User: The site on D,D-heptose 1,7-bisphosphate phosphatase mixes prolines and other nonpolar residues with charged side chains and exposed backbone. How can a 69-residue minibinder cover the greasy parts while satisfying the polar ones?

Target: MSSKNWDIKKDIEQGDWSLFLDRDGVINRRIVDDYVKSWEDFEFLPGVLPSFPIFAKKFKHIFIVTNQQGVGKGLMTKEAVNTVHQKMKSHIEATGCKIDGIYFCPALAAEQNPCRKPNIGMAQQAKAEFPDVDFAKSIMVGDSPSDIEFGINAKMKTVFIGNRQLKLTPDAHFDHLIDFAKTL

Starting binder: SLPSEEERRAVAARFEALVRESRAGRAPKGFSPAELSPEEQRFLERLAEVEIEAKSPEEFRAGLDRALQ

This is the structural model for those sequences.
Amino acid sequence: MSSKNWDIKKDIEQGDWSLFLDRDGVINRRIVDDYVKSWEDFEFLPGVLPSFPIFAKKFKHIFIVTNQQGVGKGLMTKEAVNTVHQKMKSHIEATGCKIDGIYFCPALAAEQNPCRKPNIGMAQQAKAEFPDVDFAKSIMVGDSPSDIEFGINAKMKTVFIGNRQLKLTPDAHFDHLIDFAKTL
Amino acid sequence: SLPSEEERRAVAARFEALVRESRAGRAPKGFSPAELSPEEQRFLERLAEVEIEAKSPEEFRAGLDRALQ
């Protein structure tokens, strides 16, 4: 019963909507109790790359927003994360889809940094760089409670991916990213 | 309706290359969104389902082959 009562296609047909994507568990496979620390650790989930040509046709802006506290823990450097993100971006853009911004928060969860989801600092950073972004015409896609809370806090529409238990109510829920893309 | 056989083969070849090169850490030339017809987009969605359902490289190859018939 995903997307019941929300006509996603009708909302985005105006052509001025923005997409915000979580990275881990939405774009790449999560590593249980560990972090993607290098490109060798990074694996696109099945169906993810073919979703991007669809997103490119439907959204004015596409952003990636990701918590990366492994940096704050000293497990990898910001430079290592940037290298992973540049290679991820190259693969996504090889599908013909431009990524407008990739934002990550290196802070430890305990620091309660404004950049760390569910705080909305990364969304505010995207809007500062792209002033035409309207959060009321934006979709946050994530696989965790903090992603859905991030979208709610920013007053975006929310899409939950996967089968994790979620006490929050997203605006839509799909098993895979491509299932969301197919509704557009 | 389905794209032509030639169009299906081109989309499938680019998709397979993206999957293969991604696992090798390289980004091949991909799809242009402006060039995908609605039929090609639906075919790409079918290929994504093949990738999701495949439990091995052999199943992925077999799924791609079936989609091209």
């Amino acid at each position: 019963m995903s997307s019941k009562n929300w006509d996603i296609k009708k909302d985005i047909e105006q052509g001025d909507w923005s997409l915000f994507l979580d990275r881990d568990g939405v774009i790449n496979r999560r590593i249980v109790d560990d972090y993607v620390k290098s490109w060798e650790d990074f694996e696109f989930l099945p169906g993810v790359l073919p979703s991007f040509p669809i997103f490119a046709k439907k959204f004015k802006h596409i952003f990636i927003v990701t918590n990366q506290q492994g940096v704050g823990k000293g497990l990898m450097t910001k430079e290592a994360v940037n290298t992973v993100h540049q290679k991820m971006k190259s693969h996504i853009e090889a599908t013909g889809c431009k990524i407008d911004g990739i934002y990550f928060c290196p802070a430890l969860a305990a620091e309660q940094n404004p950049c760390r989801k569910p705080n909305i600092g990364m969304a505010q950073q995207a809007k500062a760089e792209f002033p035409d972004v309207d959060f009321a015409k934006s979709i946050m896609v994530g696989d965790s409670p903090s992603d859905i809370e991030f979208g709610i806090n920013a007053k975006m529409k929310t899409v939950f991916i996967g089968n994790r238990q979620l006490k929050l109510t997203p605006d839509a829920h799909f098993d895979h990213l491509i299932d969301f893309a197919k509704t557009l | 309706s389905l794209p032509s056989e030639e169009e299906r083969r081109a989309v499938a070849a680019r998709f397979e290359a993206l999957v293969r090169e991604s696992r090798a850490g390289r980004a091949p030339k991909g799809f242009s969104p402006a060039e995908l017809s609605p039929e090609e987009q639906r075919f790409l969605e079918r290929l994504a389902e093949v990738e999701i359902e495949a439990k091995s490289p052999e199943e992925f190859r077999a799924g791609l082959d079936r989609a091209l018939q």

Reply: All structures and binding effects here are computed predictions, not measurements. The starting binder uses two helices and the long loop between them. Its first helix touches target Leu49, Pro50 and Thr95, its loop hydrogen-bonds to the backbone of target Ala94 and Gly96, and its second helix lies across target Pro46, Pro50, Ile54 and Ile178.

User: Does L18G+E21N+F31A weaken or strengthen binding?

Reply: It weakens predicted binding. Binder Leu18 rests against target Leu49 and Thr95, and binder Phe31 against target Pro53, while binder Glu21 only grazes the site. The variant has no reliable pose. Stripping two large nonpolar side chains is a plausible cause, though this step isolates neither.

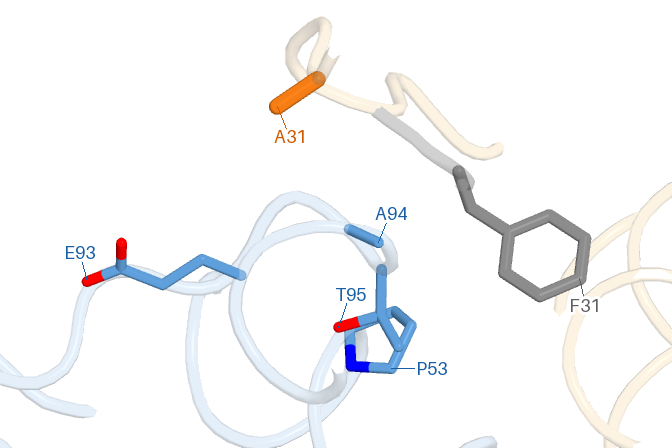
F31A is overlaid on the earlier pose, with the old side chain gray, the new one orange, and target Pro53, Ala94 and Thr95 blue. Here and below, any dashes link polar atoms that lie close in one sampled model; the text counts only contacts that most of the models share.

User: Assess whether F31P+E45R+I52R damages binding.

Reply: It does; modelled binding suffers. Proline lacks the backbone NH of binder Phe31, whose main chain bonds to target Ala94 and Gly96. The arginines put positive charge where binder Glu45 meets target Lys182 and binder Ile52 covers target Pro46. Any of these could explain why no dependable pose emerges.

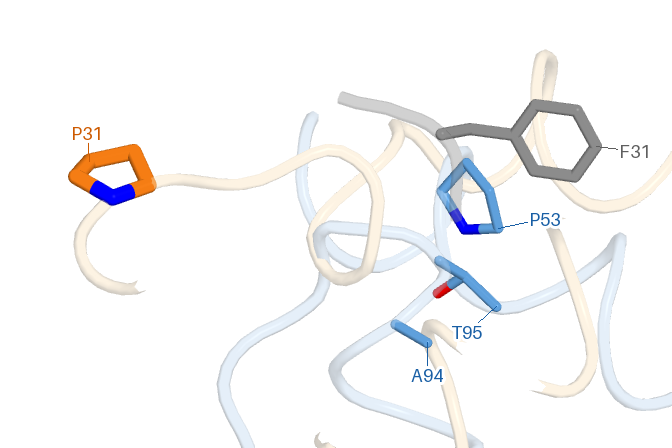
F31P is overlaid on the earlier pose beside target Pro53, Ala94 and Thr95.

User: Would I52R alone make the binder better?

Reply: Probably not; it looks worse. Binder Ile52, on the second helix, fits against target Pro46, Gly47 and His176. The arginine variant cannot be placed with confidence, which suggests that this patch suits a compact nonpolar group better than a long, charged one.

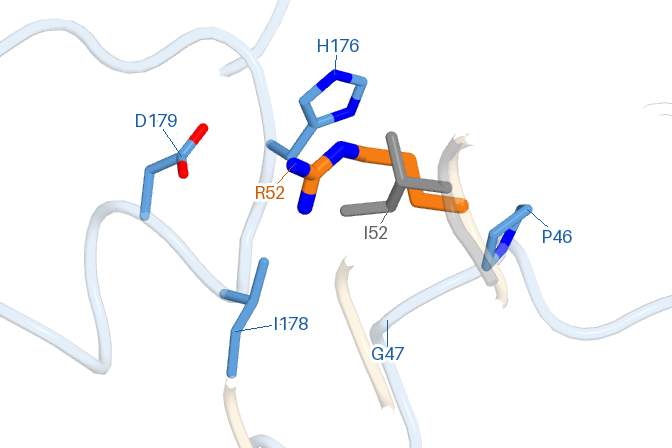
I52R is overlaid on the earlier pose near target Pro46, Gly47 and His176.

User: Does R26D+Q41E+E49R weaken or strengthen binding?

Reply: It greatly strengthens predicted binding and becomes the baseline. On the binder's second helix, Q41E turns a hydrogen bond with target Lys57 into a salt bridge, and E49R trades a bridge to target Lys182 for one to Asp179. In the loop, position 26 loses its backbone bond to target His91, while binder Arg23 gains bonds to target Trp39 and Glu40. Better charge pairing may explain the gain, but no single mutation can take the credit.

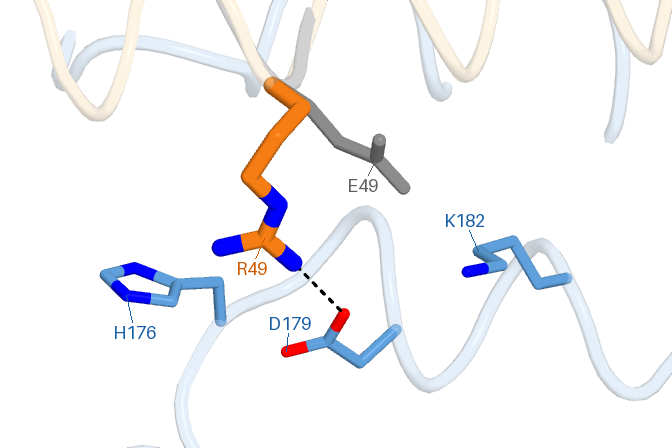
E49R is shown with target His176, Asp179 and Lys182.

User: Assess whether A24Y+A27L+E41D damages binding.

Reply: It does; predicted binding suffers badly. In the binder's loop, Ala24 bonds through its backbone to target Trp39 and His91, and Ala27 nestles against target Ser90 and His91. Larger residues may crowd the loop, and the shorter aspartate may reach target Lys57 poorly, but there is no trustworthy pose to check.

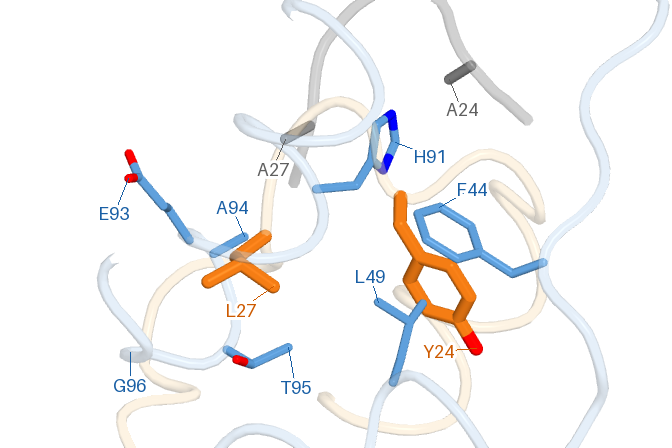
A27L and A24Y are overlaid on the earlier pose near target Phe44, His91 and Ala94.

User: Would A34Y+E45L+E51M make the binder better?

Reply: Probably not; it looks far worse. Binder Ala34 has no steady partner, but binder Glu45 lies against target Ile54 and Lys182, and binder Glu51 hydrogen-bonds to the backbone of target Gly47. The new pose is uncertain. Nonpolar replacements would plausibly forfeit that bond and a favorable charge near the lysine.

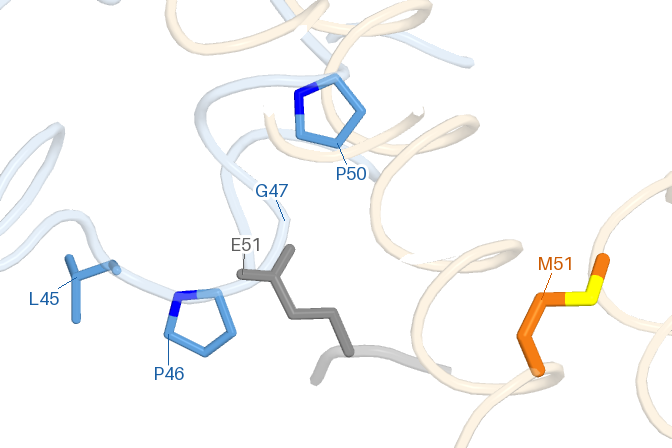
E51M is overlaid on the earlier pose beside target Pro46, Gly47 and Pro50.

User: Does A24E+E51F+I52E weaken or strengthen binding?

Reply: It sharply weakens computed binding. No clear pose results, so the reasons are inferred. Phenylalanine cannot replace binder Glu51's hydrogen bond to target Gly47, and I52E brings a charge to the patch around target Pro46. The contribution of A24E, in the loop, is unknown.

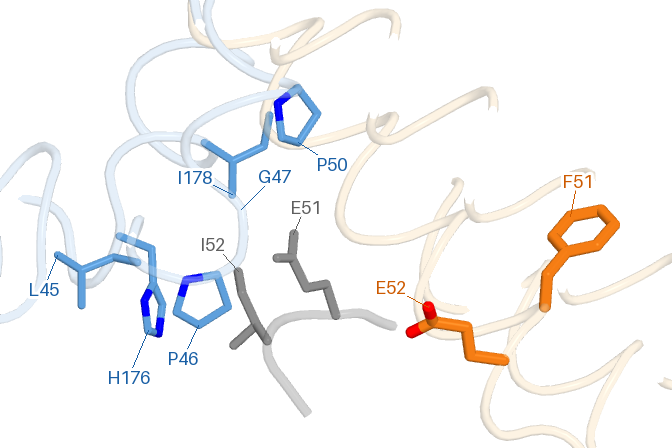
E51F and I52E are overlaid on the earlier pose near target Pro46, Gly47 and His176.

User: Assess whether P33L damages binding.

Reply: It doesn't; predicted binding improves greatly, and the mutation joins the baseline. Binder Pro33, in the loop, touches target Pro53 and Gly96. Leucine keeps the Pro53 contact and adds a backbone-to-backbone hydrogen bond with target Thr95. Unlike proline, it has an NH to donate, which may explain the gain even though binder Phe31 loses its backbone bond to target Ala94.

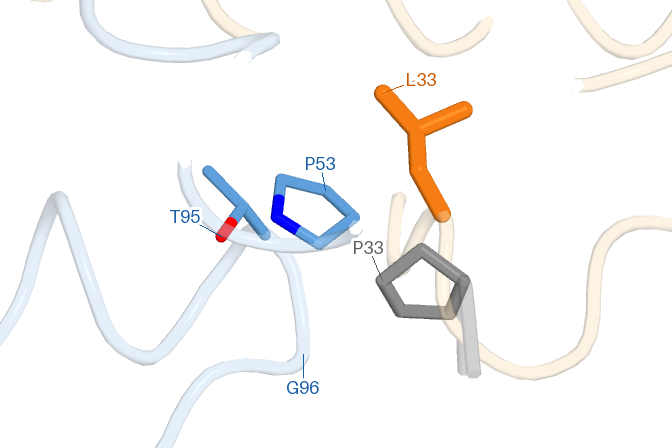
P33L is shown with target Pro53, Thr95 and Gly96.

User: Would S32P+A48L+E51F make the binder better?

Reply: Probably not; it looks much worse. Binder Ala48 sits against target Pro50 and Ile178, where leucine may not fit. E51F removes the group that bonds to target Gly47, and proline at the lightly engaged binder Ser32 could distort the loop. Without a reliable pose, all three remain suspects.

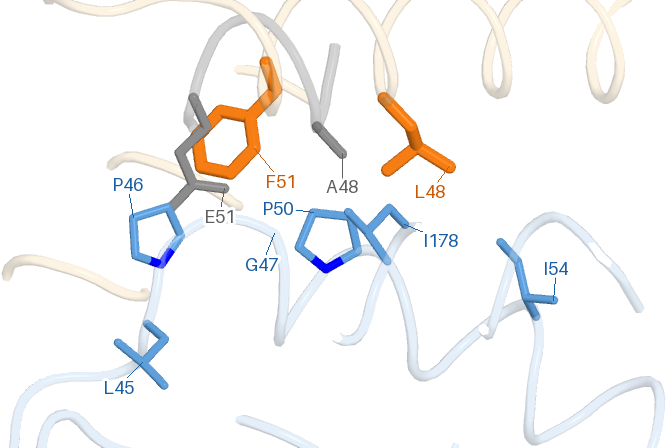
E51F and A48L are shown with target Pro46, Gly47, Pro50 and Ile178.

User: Does L44F weaken or strengthen binding?

Reply: It weakens modelled binding severely. Binder Leu44, on the second helix, leans on target Pro50, and the variant finds no convincing placement. Both side chains are nonpolar, so the likely problem is the size and shape of the rigid ring.

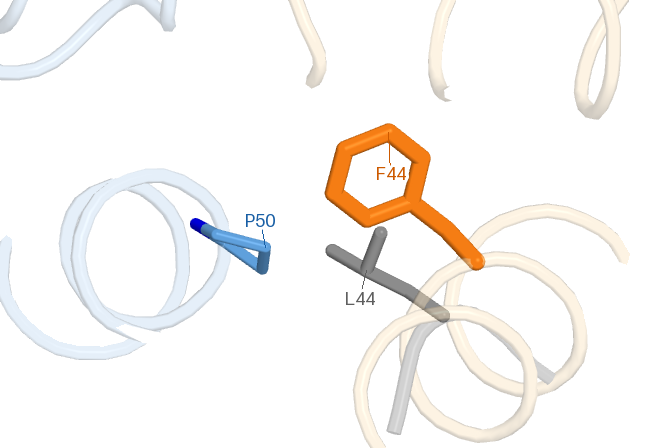
L44F is shown with target Pro50.

User: Assess whether L18D damages binding.

Reply: It does; binding is expected to suffer heavily. Binder Leu18, on the first helix, covers target Ala94 and Thr95 in the baseline. The variant's pose is unresolved, but aspartate would offer less nonpolar surface and be costly to shield from water without a positive partner.

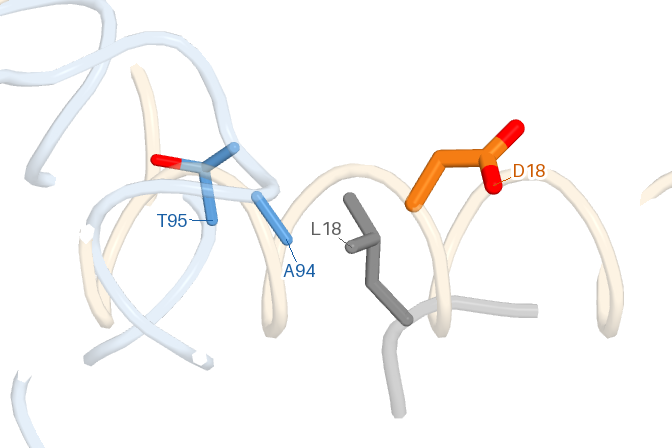
L18D is overlaid on the earlier pose beside target Ala94 and Thr95.

User: Would A27Y make the binder better?

Reply: Probably not; it looks far worse. Binder Ala27 touches target Ser90 and His91, whereas tyrosine touches His91 and Ala94. Binder Leu18 meanwhile exchanges target Ala94 for Leu49. The ring may disturb a close fit, though contacts also appear elsewhere, and the changes do not clearly explain so large a drop.

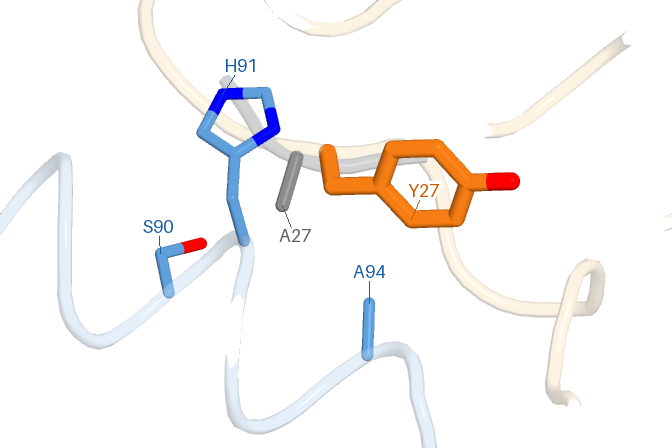
A27Y is shown with target Ser90, His91 and Ala94.

User: Does A27E+E51Y+I52L weaken or strengthen binding?

Reply: It greatly weakens predicted binding, and the binder shifts. Its Tyr51 meets target Pro50 with no bond to Gly47, and its Leu52 moves to target Ile54, Ile178 and Lys182. Binder Glu27 only brushes target His91, and the loop loses backbone bonds to target Trp39 and His91. The new packing apparently cannot repay those losses.

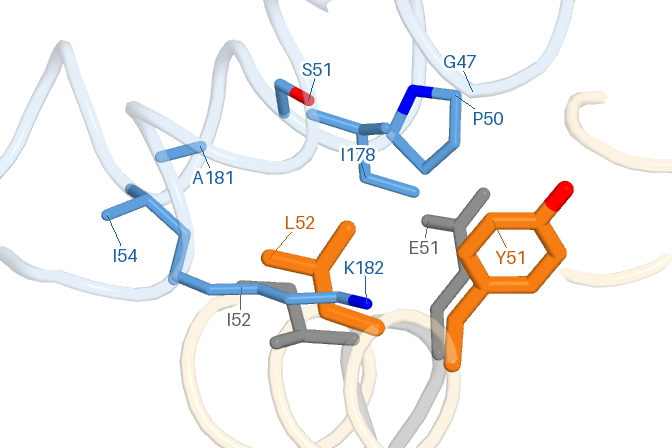
I52L and E51Y are shown near target Pro50, Ile54 and Ile178, with the old binder overlaid on the new pose.

User: Assess whether F31P+S32R+A34Y damages binding.

Reply: It does; computed binding falls steeply. All three binder positions only skim the target stretch from Ala94 to Gly96, but they flank binder Leu33. No firm pose emerges. Proline and two bulkier residues may reshape the loop and disrupt its backbone pairing with target Thr95.

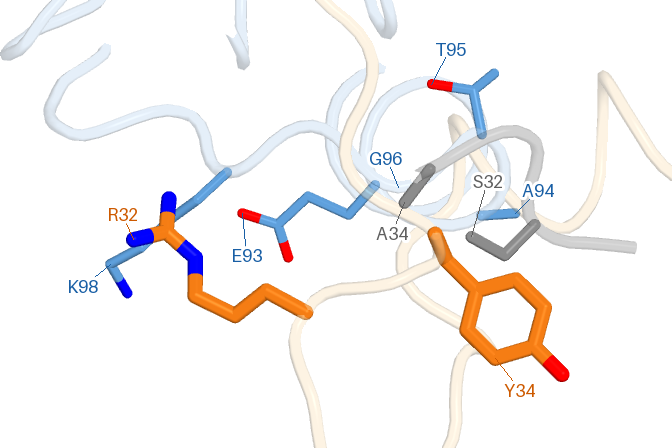
A34Y and S32R are overlaid on the earlier pose near target Ala94, Thr95 and Gly96.

User: Would G25D make the binder better?

Reply: Probably not; it looks much worse. Binder Gly25 hardly reaches target Trp39 and Lys87. Aspartate forms a salt bridge with that lysine, while binder Glu41 loses contact with target Ile54. The contacts do not explain the drop; perhaps the loop needs a backbone shape that glycine adopts more easily.

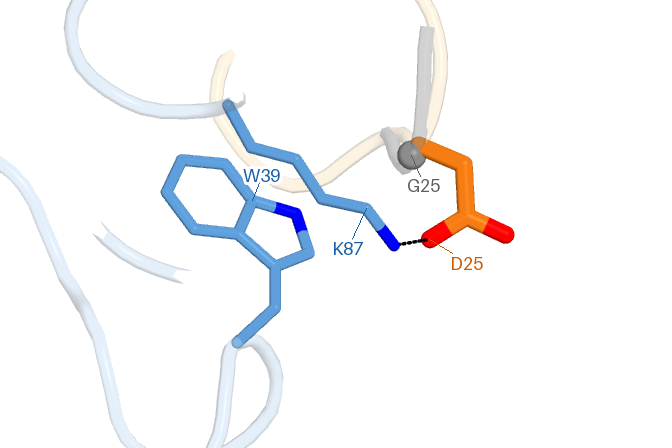
G25D is shown with target Trp39 and Lys87.

User: Does F15Y+A24L+F31R weaken or strengthen binding?

Reply: Neither; predicted binding is about steady, and the baseline stays. Binder Tyr15 keeps the first helix's ring contact with target Pro50, and binder Leu24 keeps the backbone bonds to target Trp39 and His91. Binder Arg31, like the baseline's phenylalanine, only grazes target Ala94. The mutations seem tolerated because each position keeps its role.

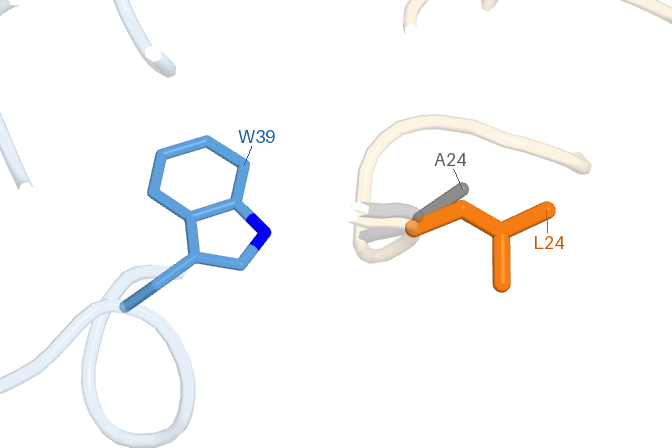
A24L is shown with target Trp39.

User: Assess whether L33A+E45K+E51R damages binding.

Reply: It does; modelled binding suffers greatly. L33A trims the side chain resting on target Pro53, E45K puts like charge by target Lys182, and E51R removes the acceptor for target Gly47's backbone NH. Each could contribute, but the pose is too uncertain to say.

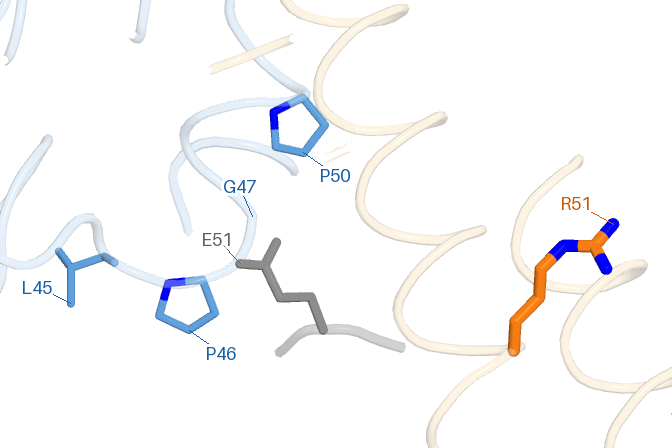
E51R is overlaid on the earlier pose beside target Pro46, Gly47 and Pro50.

User: Which design is best overall?

Reply: The one carrying R26D+P33L+Q41E+E49R, which is predicted to bind far better than the start and has a confidently modelled interface.

Final binder: SLPSEEERRAVAARFEALVRESRAGDAPKGFSLAELSPEEERFLERLARVEIEAKSPEEFRAGLDRALQ

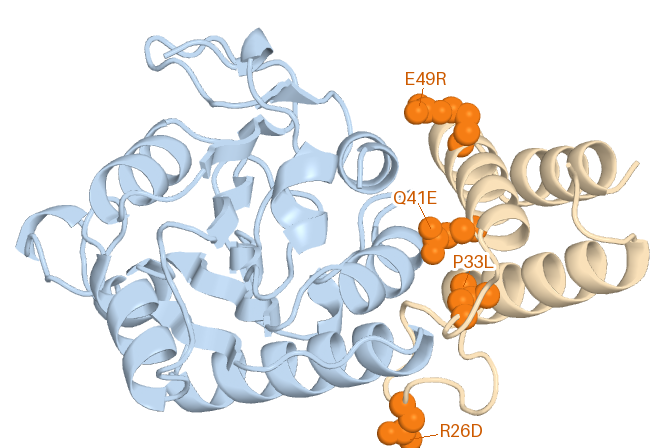
The final complex shows the target in pale blue and the binder in pale orange, with side chains that differ from the start as orange spheres.

User: What does this target want from a binder?

Reply: The predictions favor closely fitted nonpolar side chains on the binder's helices: Leu18 on target Ala94 and Thr95, Leu44 and a small Ala48 on target Pro50, and Ile52 by target Pro46 and His176. Either phenylalanine or tyrosine seems to serve at binder position 15.

Around these, they favor binder Glu41 paired with target Lys57, binder Arg49 with target Asp179, binder Glu45 near target Lys182, and binder Glu51 bonded to target Gly47, although the evidence for each comes from combined mutations. In the binder's loop, they favor backbone bonds from positions 23 and 24, small residues at 25 and 27, and Leu33, which offers both packing and a backbone bond to target Thr95.

They argue against charge at binder positions 18 and 52, aromatic bulk at 27 and 44, and giving up Gly25 for a salt bridge.